# Designing a minibinder against benzoyl-CoA oxygenase component B

The target is an archaeal benzoyl-CoA oxygenase component B, possibly a single domain of it.

Target sequence: MSTRGIKTGKYKKIRKFETPMELPEEYRSLLLKMLFVQADTEFASVEQHRDWQTDAPTAEDRWVLSRIVTDEVRHGLTMIRLLKEFGADGERAIDKLMKRRMGEHTLDAFNYEFKNWAHVCAFTCFVDRVGLYQLESFYECSFAPLARQIPLMLNEEQLHIGFGFNGLRKIIERDDIPGTIEDVQEAVNYWIPKALDMFGNSDSKNAELAQELGIKRWQNEEMRDRYYKEISGLCESLGIDTPPFKSDLGIF

Starting binder: PLSETEIEAIAYIIKYFNYTLDKLFRGFSGDSSSESQQEFIKELEDFVEQVEDFIDNLRDFFR

The two are predicted to dock like this:
């Protein structure tokens, strides 16, 4: 997977900021919302995966999944620590996070339980992969405290999506793993449309502003197009059909 | 490869982690204060530390 060829724009000369107090109000407001959504998805992922720590088909799967869940808790903690620096606004955001439950999460993909093991693996392979694109988009974020966290989070996310892909291959190739290639196809048809929506609207004014302010490097549609090309190759290698390039929620 | 005893021990610990996470997230479903936020953060930090310490101890045990 490579981000080579995605346009980086004109942001390399943008001033770096160390504290939320330094941020222009428009920047501060947008960054707060983005940090909140990141924390929300990390804790939602914990909720979605936690029962699968005991229900995964092999002892090794259960162990690796427990480590993935712990990584997600740590990622959420990292976002909370950044939010704390925003004063009263950050504290209100954290209070809101503490109260959220399944069905209330900002990104739709995080509001559903996993139907079976194929769904766990498909989510981890394809939905978490969107997270990798978003983290790479933050790599040179002009808010330095966030930028400093990205390399570790990227390394961990790479391992998570690899586990998901390998899980799908094992379902298809091994008789001792529950599920069939048809279960994999059904799971992928369910999750990839939801994953495509996570990139957001094609013409988002907030995404344009985030790019102009140096918060993120890439536009939503550029990431979505690159993602779709990548996952098309993954589906082909698994011997399954790629779901159509189509919004689940009608947002692109 | 892991022995049957090692697999059973790991399963037991994973059940404990799952139970702990469930109680943690349920415990913060009400109204919160600054002290409740501090407790929430502390409990998450403690959870991560416990898992990482267990991983390190398990690695040493199986050497």
């Amino acid at each position: 997977m490579s981000t080579r060829g995605i346009k980086t724009g004109k942001y390399k000369k943008i001033r770096k900021f160390e504290t939320p107090m330094e941020l222009p109000e428009e920047y501060r407001s947008l960054l707060l919302k983005m940090l909140f959504v990141q924390a929300d998805t990390e804790f939602a992922s914990v909720e979605q995966h936690r029962d699968w720590q005991t229900d995964a088909p092999t002892a090794e799967d259960r162990w690796v999944l427990s480590r993935i869940v712990t990584d997600e808790v740590r990622h959420g903690l990292t976002m909370i620590r950044l939010l704390k620096e925003f004063g009263a606004d950050g504290e209100r955001a954290i209070d809101k996070l503490m109260k959220r439950r399944m069905g209330e999460h900002t990104l739709d993909a995080f509001n559903y339980e996993f139907k079976n093991w194929a769904h766990v693996c498909a989510f981890t392979c394809f939905v978490d992969r969107v997270g990798l694109y978003q983290l790479e988009s933050f790599y040179e974020c002009s808010f330095a405290p966030l930028a400093r966290q990205i390399p570790l989070m990227l390394n961990e996310e790479q391992l998570h999506i690899g586990f998901g892909f390998n899980g799908l291959r094992k379902i298809i190739e091994r008789d001792d793993i529950p599920g069939t290639i048809e279960d994999v196809q059904e799971a992928v048809n369910y999750w990839i449309p939801k994953a495509l929506d996570m990139f957001g609207n094609s013409d988002s004014k907030n995404a344009e502003l985030a790019q102009e302010l140096g918060i993120k490097r890439w536009q939503n549609e550029e990431m979505r197009d690159r993602y779709y090309k990548e996952i098309s190759g993954l589906c082909e290698s698994l011997g399954i059909d790629t779901p159509p390039f189509k919004s689940d929620l009608g947002i692109f | 490869p892991l022995s049957e005893t090692e697999i059973e021990a790991i399963a037991y610990i994973i059940k404990y982690f799952n139970y702990t996470l469930d109680k943690l997230f349920r415990g913060f479903s009400g109204d919160s204060s600054s002290e409740s936020q501090q407790e929430f953060i502390k409990e998450l930090e403690d959870f991560v530390e416990q898992v990482e310490d267990f991983i390190d101890n398990l690695r040493d045990f199986f050497r």

All structures and outcomes here are model predictions, untested by experiment.

## Trial 1: Gln37Leu

With Gln37Leu, the binder is predicted to bind more weakly than the starting design. Gln37, on the binder's second helix, hydrogen-bonds to the backbone of target Glu91 and lies against Ile94 and Met98. Leucine still touches Glu91 and Ile94, but it has no polar group for the bond and loses Met98, which together may explain the drop. Gln37 stays.

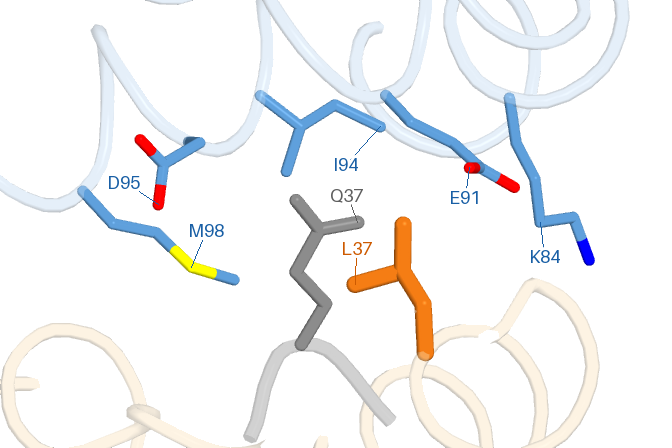
Gln37Leu near target Glu91, Ile94 and Met98, with the old side chain gray, the new one orange and target residues blue. These views use one predicted model apiece and draw its polar contacts as dashes; only those that persist from model to model count as bonds in the text.

## Trial 2: Ile14His and Ile41His

Ile14His with Ile41His appears, in the model, to impair binding severely. Ile14 on the first helix rests against target Gln53 and Arg62, and Ile41 on the second against Ile80 and Lys84. The variant cannot be placed reliably on the target, so there are no new contacts to read. A polar ring may fit either site poorly; both changes are dropped.

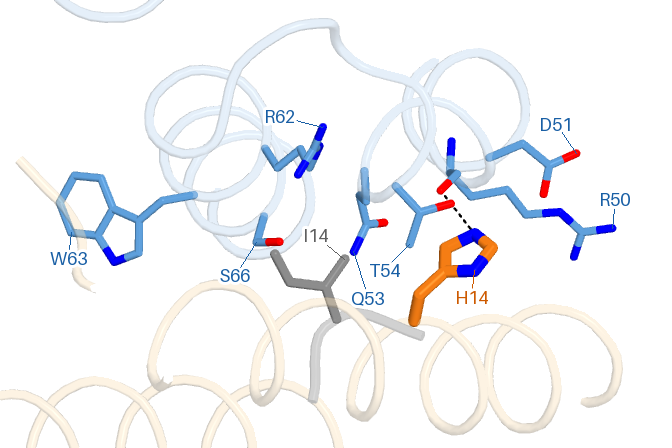
Ile14His beside target Gln53 and Arg62.

## Trial 3: Gln37Phe and Phe47Met

The thing to know about Gln37Phe with Phe47Met is that the predicted interaction stays about as strong. Phe37 gives up the hydrogen bond but covers target Ile80, Ile94 and Met98, while Met47, further along the second helix, loses phenylalanine's contact with target Val73. A gain may be offsetting a loss, though the binder also shifts its position. Neither change is kept.

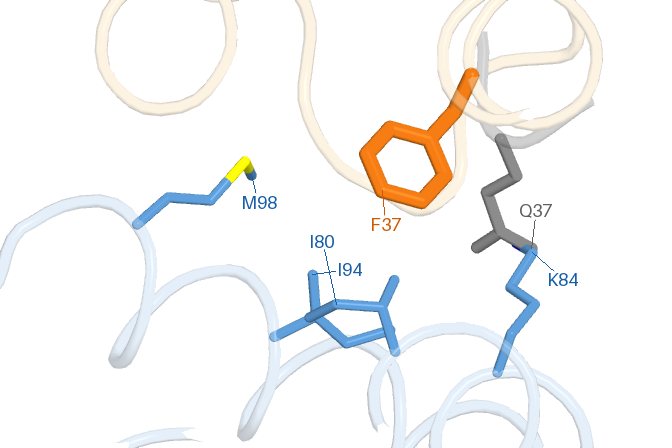
Gln37Phe near target Ile80, Ile94 and Met98, with the old binder superimposed on the new pose.

## Trial 4: Leu58Ile

The Leu58Ile variant, modelled on the target, seems no different as a binder. Leu58, late in the second helix, leans on target Trp63, whereas isoleucine makes no consistent contact. That one contact apparently contributes little, and leucine stays.

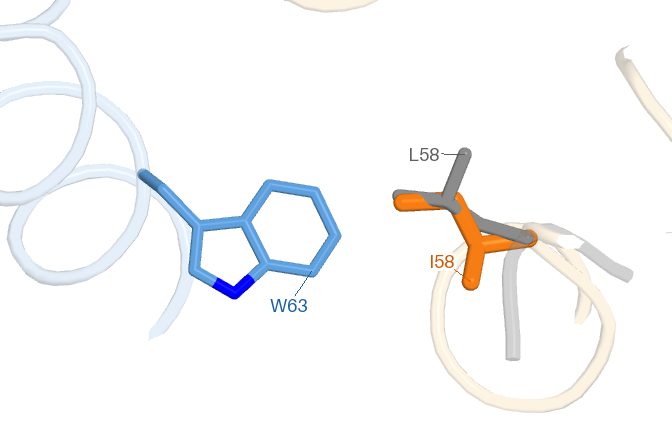
Leu58Ile beside target Trp63.

## Trial 5: Ile14Thr and Ser29Lys

Once Ile14Thr and Ser29Lys are in place, the binder is expected to bind more tightly. Thr14 keeps isoleucine's contacts with target Gln53 and Arg62, using a smaller, more polar side chain. In the binder's connecting loop, Ser29 only grazes target Arg101, but the longer lysine forms a salt bridge with Glu47 and a hydrogen bond to the Arg100 backbone. Binder Asn18 also gains hydrogen bonds to target Arg50 and Asp51. The added polar contacts plausibly help, though neither change can be credited alone. Both enter the best design so far.

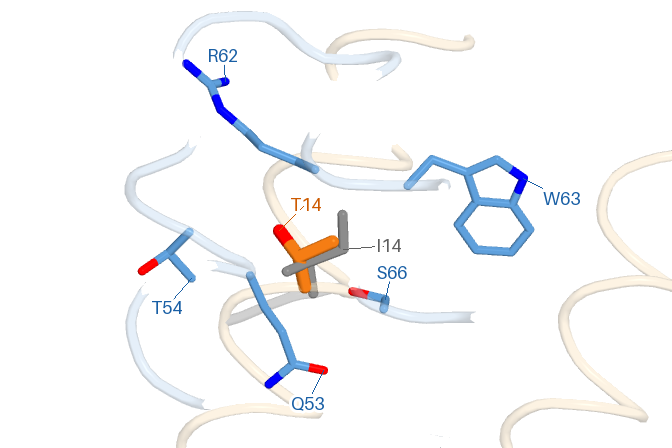
Ile14Thr beside target Gln53 and Arg62.

## Trial 6: Asp22Lys and Phe28Tyr

For Asp22Lys with Phe28Tyr, the computed change in binding is an increase. Reversing the charge at position 22, on the first helix, trades a salt bridge with target Arg50 for one with Asp51, while still lying against Arg50. In the loop, Tyr28 keeps the contact with target Met98 and adds a hydrogen bond between the two backbones, which does not involve its new hydroxyl.

Nearby, binder Asp31 pairs with target Lys99, albeit close to the like-charged Asp95, and the backbone of binder Ser32 bonds to Asp95. A better-seated loop may be part of the gain. Both changes are carried forward.

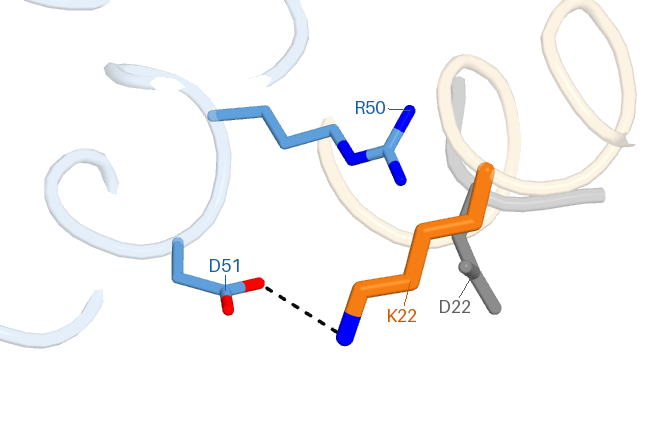
Asp22Lys beside target Arg50 and Asp51.

## Trial 7: Lys15Leu and Lys22Leu

With Lys15Leu and Lys22Leu, the binder is predicted to bind far more weakly than the best design so far. On the first helix, Leu15 hardly reaches target Thr54, which lysine lies against, and Leu22 still touches Arg50 but cannot pair with Asp51. Binder Tyr28 loses its backbone bond too. This polar stretch of the target seems poorly served by hydrocarbon side chains, and both lysines stay.

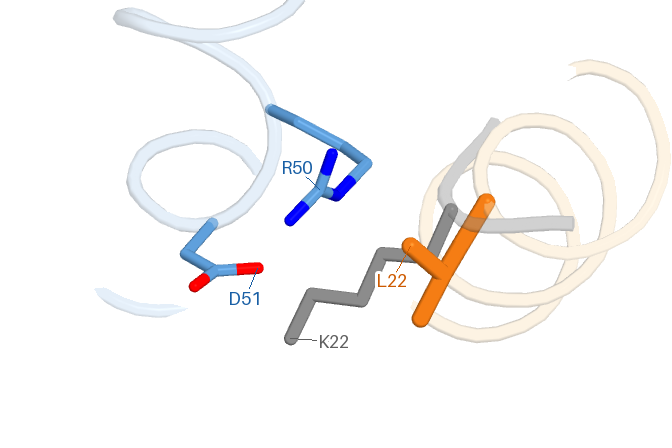
Lys22Leu beside target Arg50 and Asp51.

## Trial 8: Phe40Met and Phe61Leu

Phe40Met with Phe61Leu appears to impair modelled binding. Phe40, on the second helix, spans target Ile80 and Met98; methionine reaches only Met98. Position 61, at that helix's end, has no regular target contact as either residue. Thinner packing at 40 is the likelier cause, although an indirect effect from 61 remains possible. Both are discarded.

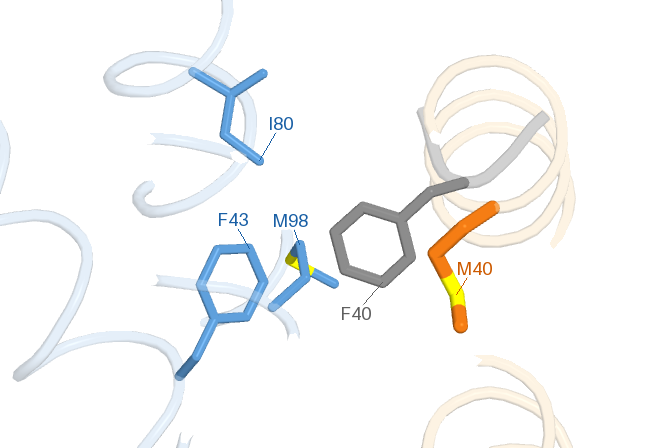
Phe40Met among target Phe43, Ile80 and Met98.

## Trial 9: Asn18Arg and Phe62Tyr

Asn18Arg with Phe62Tyr leaves the predicted interaction essentially alone. On the first helix, Arg18 replaces a hydrogen bond to target Asp51 with salt bridges to Asp51 and Asp55 and a hydrogen bond to Thr54. In the binder's tail, position 62 moves from target Trp63 to Arg67 and Leu159. Losses elsewhere, including the bridge from binder Asp31 to target Lys99, may cancel the additions. Neither change is kept.

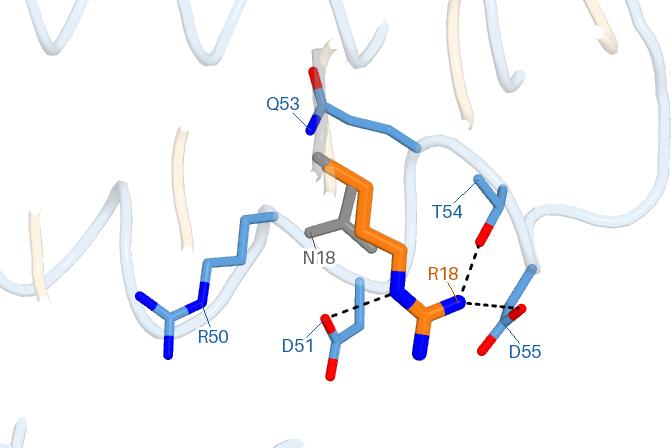
Asn18Arg near target Asp51, Thr54 and Asp55.

## Trial 10: Phe47Asn

Modelled in the complex, the Phe47Asn variant looks a much weaker binder. Phe47 covers target Thr70 and Val73, asparagine holds neither, and the binder's first helix loses contacts as well. Methionine also lost contact here, yet was tolerated alongside Gln37Phe. So the trouble may lie in putting a short polar residue where a hydrophobic one supports the helices, beyond the missing contact itself. Phe47 stays.

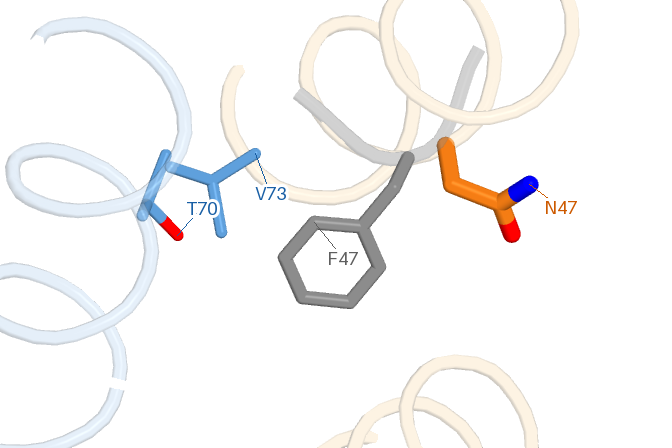
Phe47Asn beside target Thr70 and Val73.

## Trial 11: Phe61Tyr

With Phe61Tyr in place, the binder is expected to bind much as before. Neither ring makes lasting contact with the target, so the extra hydroxyl presumably finds no partner there. The change is not adopted.

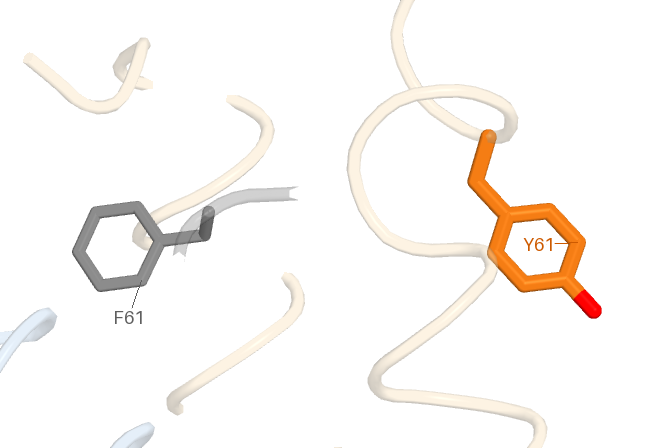
Phe61Tyr, with the old binder superimposed on the new pose and no target residue near enough to draw.

## Trial 12: Phe40Ile and Glu45Asp

The computed effect of Phe40Ile with Glu45Asp is a large decrease in binding. Both shorten side chains on the second helix. Ile40 loses target Ile80 and Met98. Glu45 lies along target Leu77 and Arg81 and forms a salt bridge with the arginine; aspartate has the same charge but only brushes Leu77. Reach probably matters at one or both positions, and neither change survives.

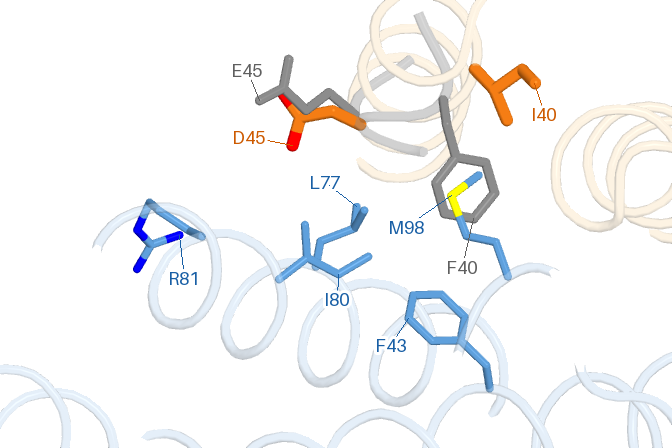
Phe40Ile and Glu45Asp near target Leu77, Ile80, Arg81 and Met98.

## Trial 13: Ser32Pro

The Ser32Pro binder is predicted to bind more weakly than the best design so far. In the loop, Ser32 bonds to target Asp95 through both backbone and side chain, and touches Met98. Proline has neither a backbone NH nor a hydroxyl, and merely rests on Asp95. The binder's Tyr28 backbone bond and Asp31 salt bridge also disappear, suggesting that the loop is unsettled. Serine stays.

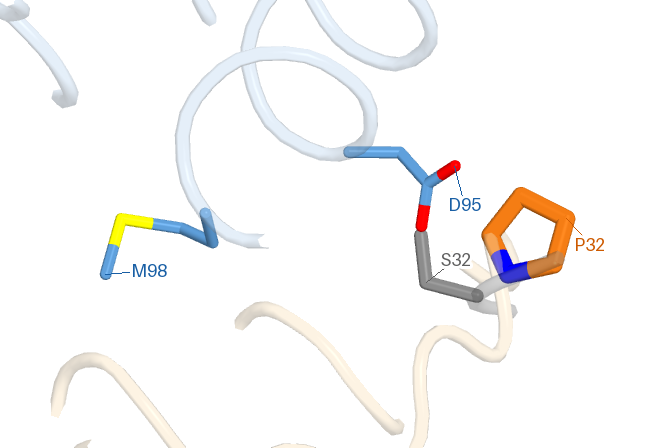
Ser32Pro beside target Asp95 and Met98.

## Trial 14: Val51Ser

Val51Ser appears to improve modelled binding. Val51, on the second helix, sits against target Thr70; serine keeps that contact and adds a hydrogen bond, its hydroxyl suiting the threonine's. Binder Leu21 and Ile55 gain backbone hydrogen bonds to target Arg50 and Trp63 respectively, while the binder's N-terminal end leaves Ala59. The smaller residue may let the helices settle more favorably. The change is kept.

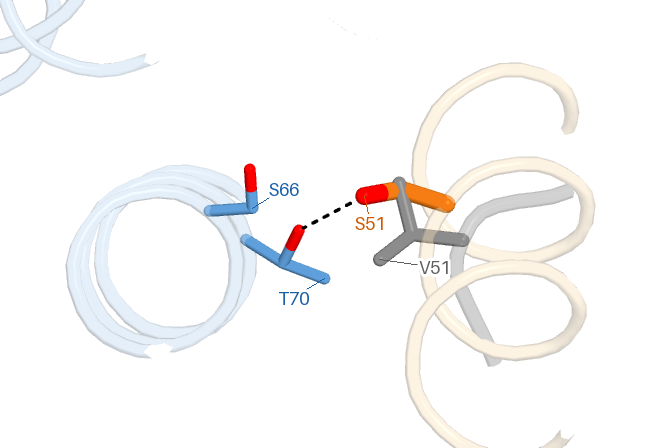
Val51Ser beside target Ser66 and Thr70.

## Trial 15: Ile10Gln

What stands out about Ile10Gln is that the predicted interaction barely moves. Ile10, early in the first helix, no longer holds the target, whereas glutamine hydrogen-bonds to target Arg62 and the Ala59 backbone. The contacts do not explain why this brings no gain. Ile10 stays.

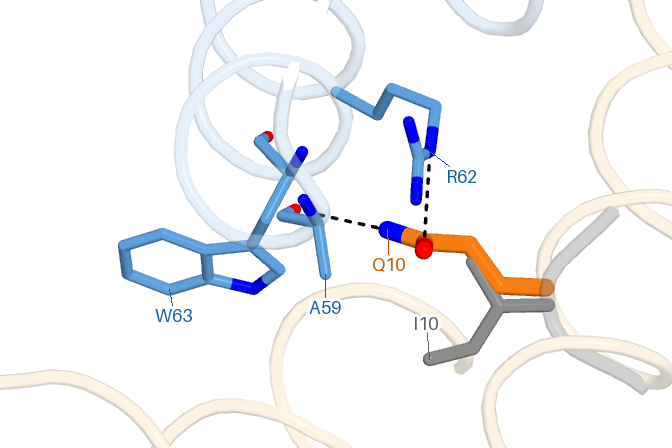
Ile10Gln near target Ala59, Arg62 and Trp63.

## The final design

The best design overall comes from trial 14 and carries Ile14Thr, Asp22Lys, Phe28Tyr, Ser29Lys and Val51Ser. It is predicted to bind far better than the starting design, with a confidently modelled interface.

Final binder: PLSETEIEAIAYITKYFNYTLKKLFRGYKGDSSSESQQEFIKELEDFVEQSEDFIDNLRDFFR

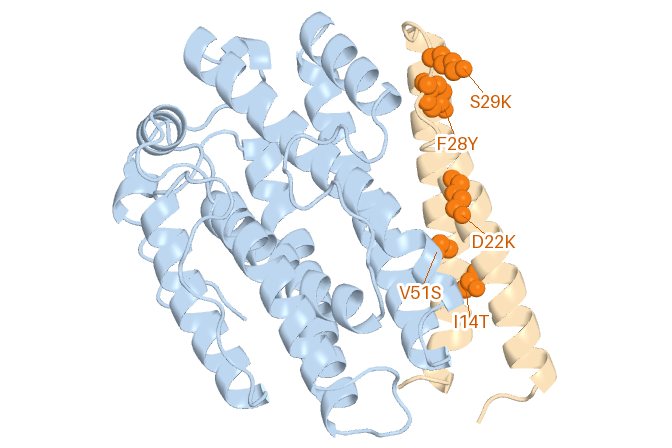
The final complex, with the target pale blue, the binder pale orange and the changed side chains as orange spheres.

## What this target wants from a binder

The predictions favor a hydrophobic center, with binder Leu21, Phe25, Phe40, Ile41, Leu44, Phe47 and Val48 covering target Phe43, Val46, Val73, Leu77, Ile80 and Met98. Phenylalanine fares best at 40, and a short polar residue at 47 is disfavored.

Around that center, they favor well-matched polar partners: binder Lys22 for target Asp51, Glu45 for Arg81, Ser32 for Asp95, Gln37 for the Glu91 backbone and Ser51 for Thr70. Thr14 and Lys29 are favored as a pair, as are Lys22 and Tyr28, though Lys29's contacts do not persist in the final model.

They argue against histidines at both 14 and 41, leucines at both 15 and 22, shortening 40 and 45 together, leucine at 37 and proline at 32. The conservative swaps at 58 and 61 make little predicted difference, and the trials at 10 and 18 suggest that more polar contacts do not automatically make a better design.